# Mutating a minibinder against a TIGR02293 family antitoxin

The target was a toxin-antitoxin system antitoxin component of the TIGR02293 family, from Betaproteobacteria.

Target sequence: MTVTIQRAKRPSTRKTAAAVVAQAARPAIGRTPRTIGDFVQIYEAGPMERIELIKSGISADGLVDLATSMHTTKDQLFKRLGLPRATVDRKARNKQNLSQEQSERVIGLMKLVGQVKTMVEQSGEPEGFDAAQWVGQWLEQANGALGGIPPAELMDTVQGQEVISGLLAKMQSGAYA

Starting minibinder: DPKKNAINFLYILFKMNFKERLKKMKGYSEEEKLKEMKKLEESFIKIAKEQGYSEEDIKEYAEKLKKYQEKKIKQ

Structure prediction before any mutation:
Amino acid sequence: MTVTIQRAKRPSTRKTAAAVVAQAARPAIGRTPRTIGDFVQIYEAGPMERIELIKSGISADGLVDLATSMHTTKDQLFKRLGLPRATVDRKARNKQNLSQEQSERVIGLMKLVGQVKTMVEQSGEPEGFDAAQWVGQWLEQANGALGGIPPAELMDTVQGQEVISGLLAKMQSGAYA
Amino acid sequence: DPKKNAINFLYILFKMNFKERLKKMKGYSEEEKLKEMKKLEESFIKIAKEQGYSEEDIKEYAEKLKKYQEKKIKQ
């Protein structure tokens, strides 16, 4: 990899494992993640890669696809992520990106879907498990581990999203509880 | 099908957990293995109730987990 690559084009590189991984992870820069594979990539990404995506921003029109994949409505998704409806609808019509702060919360949800998909893949997932749909439904169900509130109530802050990610990890490890 | 997704995630996680438990159970007596299998089944039921799954689904999937464990112990 050569240091001369990083500027206008990141084309020719001396190959190192880090440079190759960074190059493979970057083709989505400026493109809104939309597929389950994209969400797994977000979950598996290093922090710098996620920062780049957050700074690039999520296209507001990608939220409709995400809501569809999760079997929820865009209005419910906006509510749970704390996204102002009028602003997001306008940006979607104009093919504009969400703010960095708003994009970070959307990316956090995408990361959560990727986390669930990864957990199931590691177990040798049987055909037919839909991670996006599962997350969409699970977030809205009252949860005894949260004192009876639905996890969705915590999704409008990055800290709340971290709590929910930890809850999923605890469910996986809770087999010894 | 949303119903197929719901509790199936928890079941998948518990199958993975049992595979890890098998490593720790090397050298256990048959009685000790049965106790560990029952502990895992009881933990599955407890967590599934906490997550709010129906009694019907919990019963079905707890039985699936029990059978999975029995098969894996024999292998």

Every structure and binding outcome here was computed, with no affinity measurement behind it.

## Binder helix 1 beside the target's C-terminus

Round 1 made the mutation R21K, and predicted binding stayed put. The binder's Arg21 had rested against the target's Tyr176, whereas Lys21 found no lasting partner. That contact therefore seemed dispensable, at least with the positive charge preserved. The starting design remained the parent sequence.

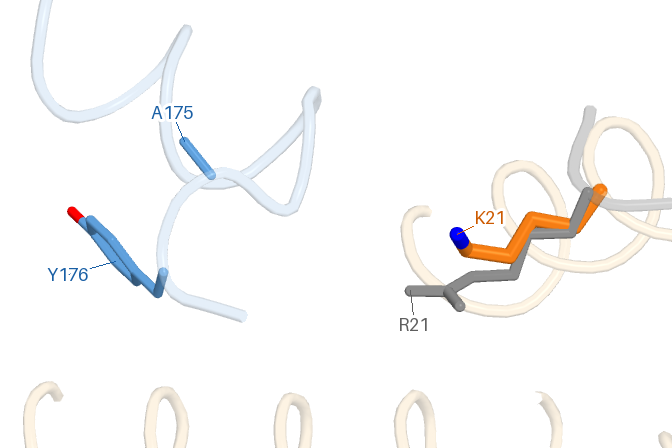
R21K beside target Ala175 and Tyr176, with the old side chain in gray, the new one in orange and target residues in blue. Dashes in these pictures mark polar contacts in a single prediction; the text goes by what most predictions agree on, which may be fewer bonds.

For round 2, E20R/R21V, the computed binding verdict was unfavorable. Binder position 20 only grazed target Tyr176 with either side chain, and Val21 gave up arginine's contact with that ring. On binder helix 2, Glu50 also stopped nestling against target Gly144 and Ala145. The cost could not be assigned to either mutation, and both were dropped.

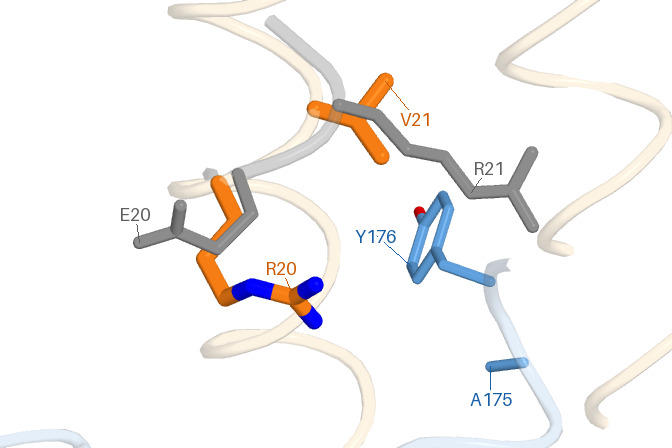
E20R/R21V near target Ala175 and Tyr176.

After R21Y in round 3, binding to the target was predicted to be reduced. Tyr21 merely brushed target Tyr176, and binder Glu50 again lost its packing with target Gly144 and Ala145. Since lysine had shed the Tyr176 contact without penalty, this distant change or the missing positive charge seemed a likelier cause. Arg21 stayed.

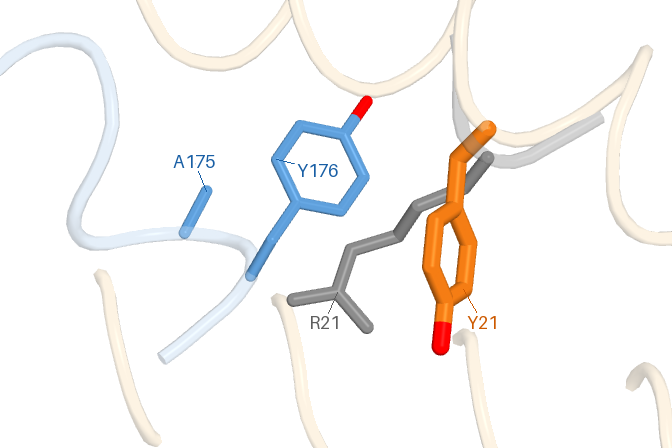
R21Y with target Ala175 and Tyr176.

## Binder helix 2 and the target's Gly144 loop

Following I47Y/E50K in round 4, the complex showed severely impaired binding in the prediction. In the parent sequence, Ile47 touched target Gly174, while Glu50 lay against target Gly144 and Ala145 and shared a backbone hydrogen bond with Gly144. The variant could not be placed reliably and was discarded. Added bulk and reversed charge were both plausible causes.

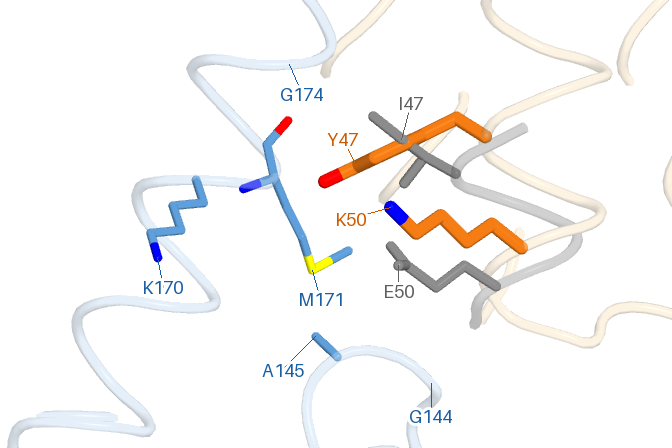
I47Y/E50K among target Gly144, Ala145, Met171 and Gly174.

With E50Y in round 5, modelled binding went down. Tyr50 kept the backbone hydrogen bond to target Gly144, which needs no particular side chain, but lost the snug fit against Gly144 and Ala145. Binder Ile12 also parted from target Val120. A large ring apparently suited this loop of small residues poorly, and Glu50 was retained.

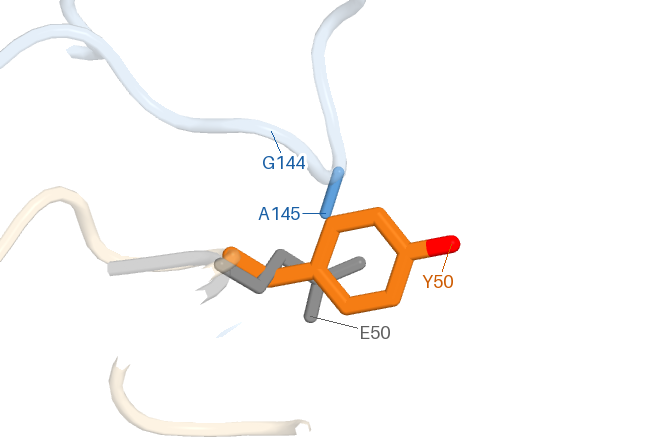
E50Y beside target Gly144 and Ala145.

For L10F/E50D in round 6, the predicted binding verdict was neutral. Binder Leu10, on helix 1, had hardly reached target Met171, whereas Phe10 met both Met171 and Trp134. Asp50 held on to target Gly144, let go of Ala145 and formed a hydrogen bond to Tyr176. Elsewhere, binder Lys46 gained target Tyr176 and binder Ile47 traded Gly174 for Met171 and Tyr176, but binder Phe9 lost Met171. Gains and losses may have cancelled, and neither mutation was kept.

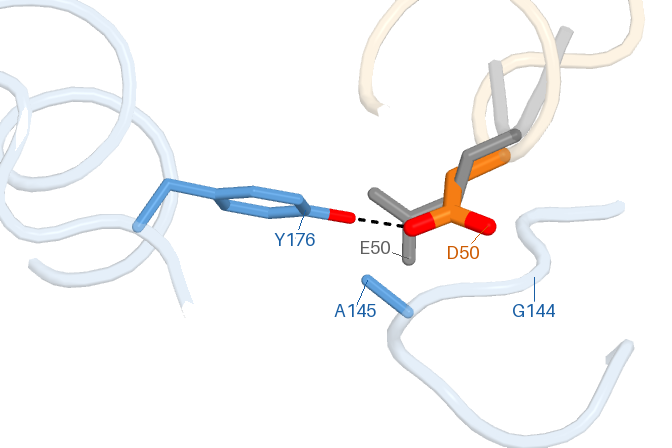
E50D with target Gly144, Ala145 and Tyr176.

## Around target Gly174, Ala175 and Tyr176

After N17S in round 7, computed binding to the target was improved. Binder Asn17 had simply leaned on target Ala175. Ser17 kept that contact, hydrogen-bonded to the Ala175 backbone and reached Tyr176, suggesting that a short hydroxyl side chain fitted closer to the target's main chain.

Binder Pro2 and Asn5 also gained hydrogen bonds to target Gln141 and Gln137, respectively. In exchange, the backbone bonds from binder Ala6 to target Trp134 and from binder Glu50 to target Gly144 disappeared, as did binder Ile12's contact with Val120. N17S entered the parent sequence.

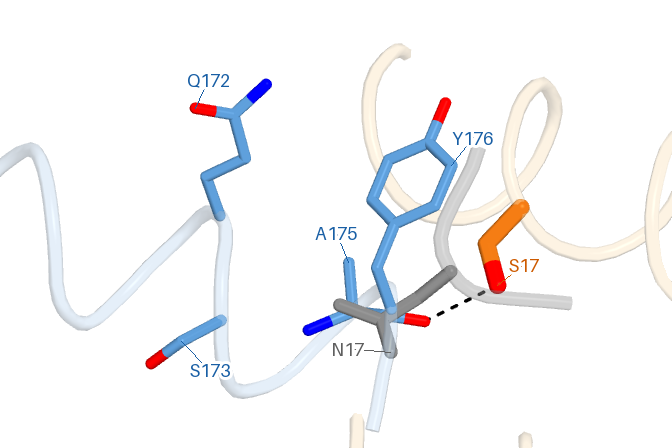
N17S near target Gln172, Ser173, Ala175 and Tyr176.

Following S17D/E20W in round 8, the modelled complex showed greatly impaired binding, and no dependable arrangement emerged. Aspartate lacks the hydroxyl that Ser17 had offered the target's Ala175 backbone, and its charge may be unwelcome near the target's C-terminus. Tryptophan added bulk where Glu20 had only skimmed target Tyr176. Either could have been responsible, and both were dropped.

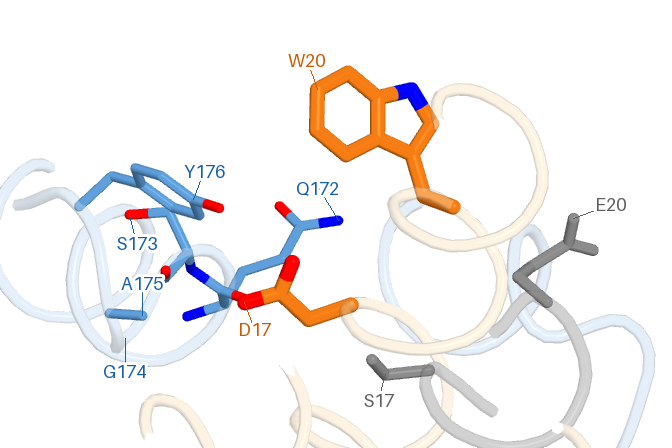
S17D/E20W with the target stretch from Gln172 to Tyr176.

Round 9 made I47Y alone, and predicted binding fell. Tyr47 touched target Gly174 just as isoleucine had. Binder Met16 and Glu20 gained contact with target Tyr176, and binder Gln51 bonded to target Trp138, while binder Pro2 lost its bond to Gln141. These contacts did not readily explain the decline. Ile47 stayed.

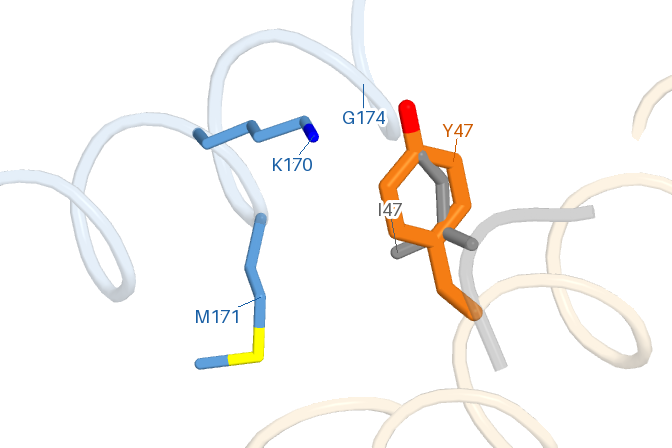
I47Y beside target Lys170, Met171 and Gly174.

## Binder helix 1 against target Met119, Trp134 and Met171

For L13M in round 10, the computed verdict on binding was unfavorable. Binder Leu13 had sat against target Met119 and Met171. Met13 kept Met119 but exchanged Met171 for Val120 and Gln172. Both side chains are hydrophobic, so leucine's branched, less flexible shape probably fitted better, and it was retained.

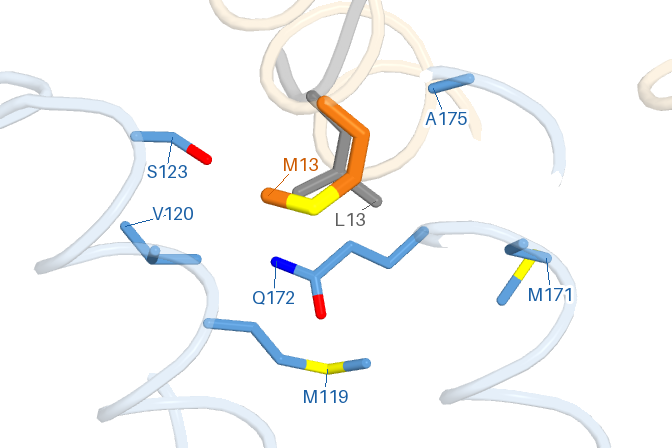
L13M among target Met119, Val120, Met171 and Gln172.

After L13A in round 11, expected binding was sharply reduced, and the variant was set aside with no trustworthy placement on the target. Alanine's methyl group presumably could not fill the space that leucine had occupied against target Met119 and Met171. As a lone mutation, it marked binder position 13 as a likely anchor.

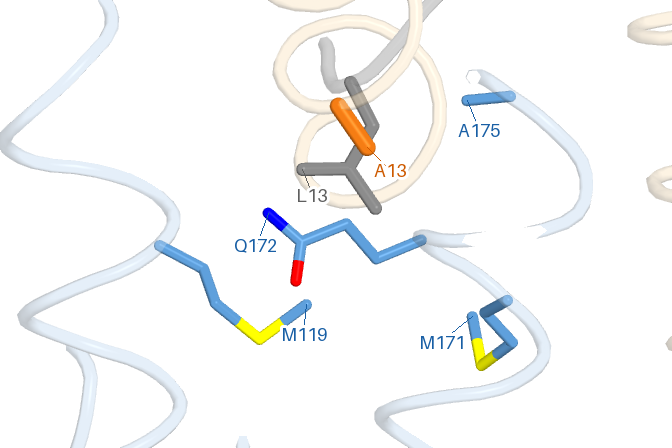
L13A with target Met119, Met171, Gln172 and Ala175.

Following F9M in round 12, the complex showed weaker predicted binding. Binder Phe9 had filled a hydrophobic patch made of target Val116, Met119, Val120, Phe129, Trp134 and Met171. Met9 no longer reached Val116 or Met171, and a new contact between binder Glu20 and target Tyr176 did not compensate. The broad aromatic ring seemed to cover this surface better than a slender chain, and Phe9 stayed.

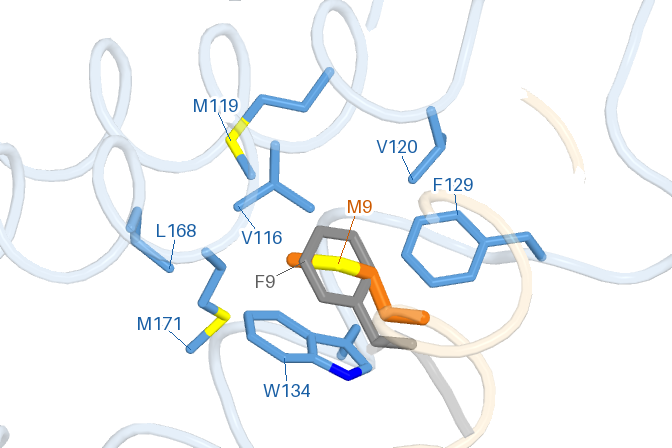
F9M among target Val116, Met119, Val120, Phe129, Trp134 and Met171.

With A6L in round 13, modelled binding went up. Binder Ala6 had scarcely reached target Trp134, Trp138 and Gln141. Leu6 settled against all of them and Gln137, and its backbone hydrogen-bonded to Trp134. The larger side chain probably buried aromatic surface that alanine had left uncovered.

Binder Glu50 regained its backbone bond with target Gly144, binder Gln51 bonded to Trp138 and binder Glu20 met Tyr176, although binder Pro2 lost its bond to Gln141. A6L joined N17S in the parent sequence.

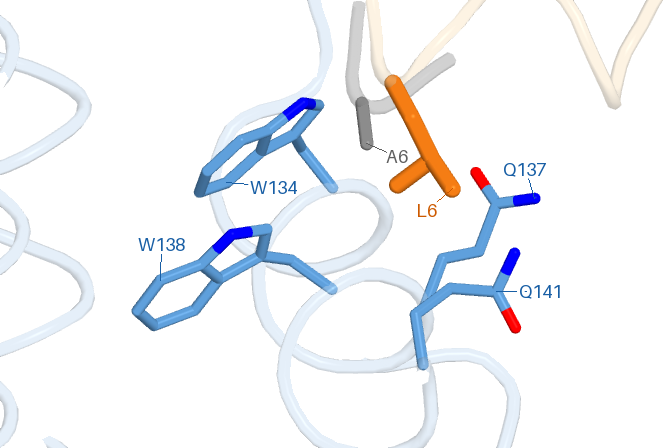
A6L beside target Trp134, Gln137, Trp138 and Gln141.

For L6D/L13E in round 14, the predicted binding verdict was strongly unfavorable, with no credible bound structure. Leu6 had covered the target's tryptophans, and Leu13 by then lay against target Met171 and Gln172. Burying carboxylates on such largely nonpolar surfaces means stripping away their water for little return. That was the likely problem, though the two mutations were not separated. Both leucines stayed.

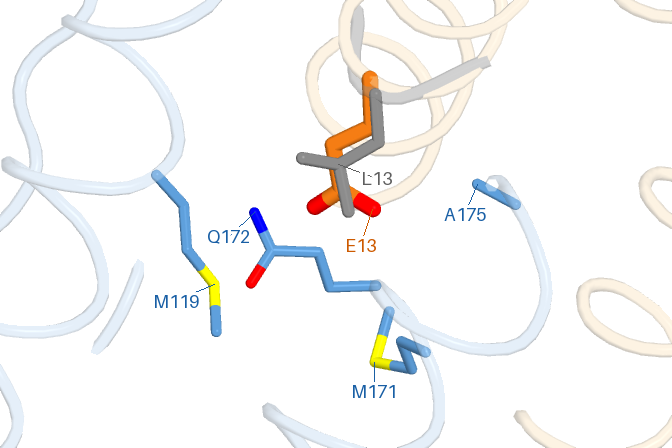
L13E laid onto the earlier design's pose, with target Met119, Met171, Gln172 and Ala175.

## Binder helix 1 between target Ser123 and the C-terminus

After F14Y in round 15, computed binding was essentially unchanged. Tyr14 preserved phenylalanine's contact with target Ala175 and added a hydrogen bond to the Gly174 backbone, while binder Ile47 lost touch with Gly174. One interaction may simply have replaced another, and Phe14 was kept.

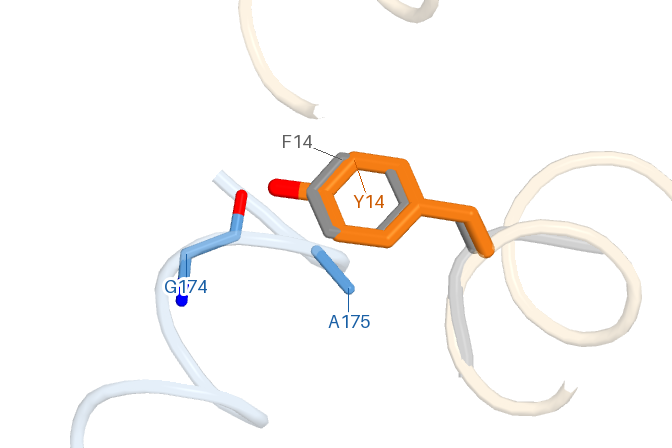
F14Y next to target Gly174 and Ala175.

Following L13F/S17V in round 16, the complex showed far poorer predicted binding, and the binder's position became uncertain. Phenylalanine may have crowded leucine's site by target Met171 and Gln172, while valine had no hydroxyl to bond with the target's Ala175 backbone. Their separate effects were unknown, and neither was carried forward.

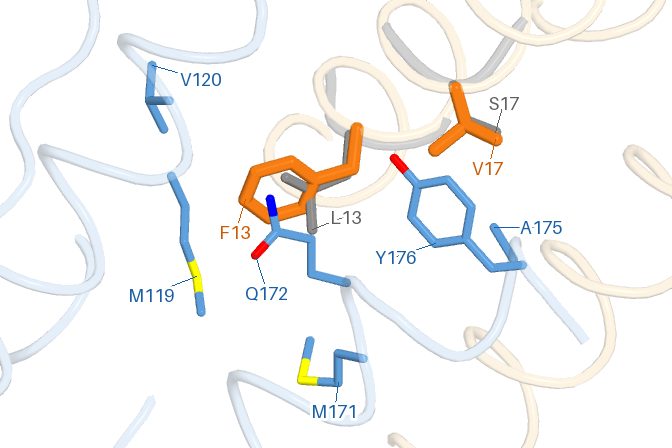
L13F/S17V with target Met119, Met171, Gln172, Ala175 and Tyr176.

With K3G/M16D in round 17, predicted binding rose. Binder position 3 had no stable target contact before or after. Met16 had rested on target Gln122 and Ser123, whereas Asp16 kept Ser123 and both touched and hydrogen-bonded to Tyr176. Binder Ser17 lost its packing with target Ala175, binder Glu20 left Tyr176, and binder Arg21 lost a bond to the Ala175 backbone.

A carboxylate is a good partner for a tyrosine hydroxyl, which offered one explanation, but neither mutation was tried alone. Both entered the parent sequence.

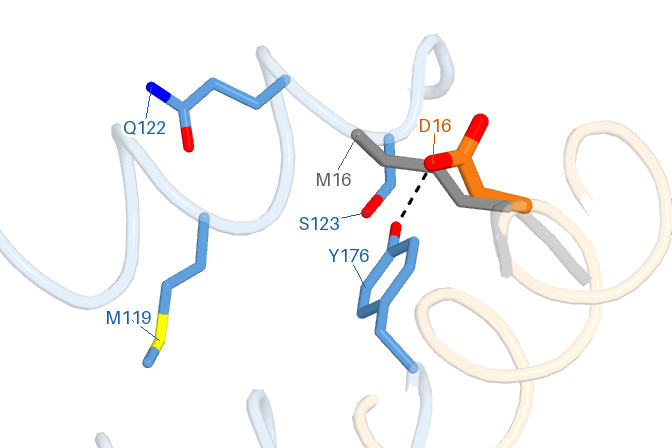
M16D near target Met119, Gln122, Ser123 and Tyr176.

## The interface as a whole

The best design carried K3G/A6L/M16D/N17S. It was predicted to bind far better than the starting design, and its interface was modelled with confidence.

Final sequence: DPGKNLINFLYILFKDSFKERLKKMKGYSEEEKLKEMKKLEESFIKIAKEQGYSEEDIKEYAEKLKKYQEKKIKQ

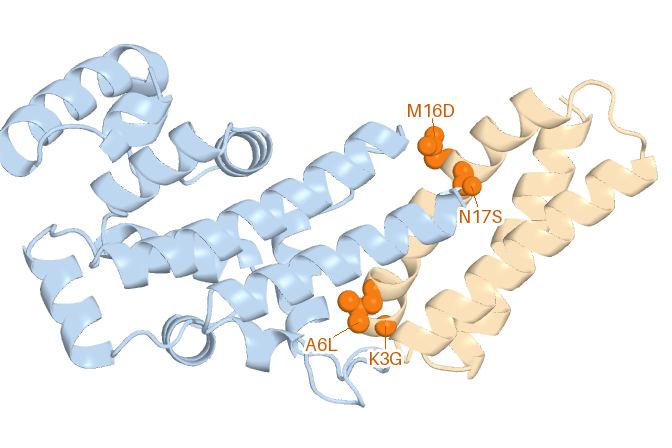
The whole final complex, with the target in pale blue, the binder in pale orange and the side chains changed by K3G/A6L/M16D/N17S as orange spheres.

The predictions favored a hydrophobic face on binder helix 1: leucine at position 6 against target Trp134 and Trp138, phenylalanine at 9 across the patch around target Val120 and Phe129, and leucine at 13 beside target Met119. Toward the target's C-terminus they favored short polar side chains, with serine at 17 bonding to the Ala175 backbone and aspartate at 16, tested only alongside Gly3, bonding to Tyr176. On binder helix 2, they supported keeping Ile47 by target Gly174 and an acidic residue at 50 by the Gly144 loop. Binder position 14 accepted phenylalanine or tyrosine, and position 21 accepted arginine or lysine.

The predictions disfavored alanine at binder position 13, methionine at 9 or 13, and tyrosine at 21, 47 or 50. They also strongly disfavored the paired mutations that put acids on the hydrophobic face or replaced Ser17.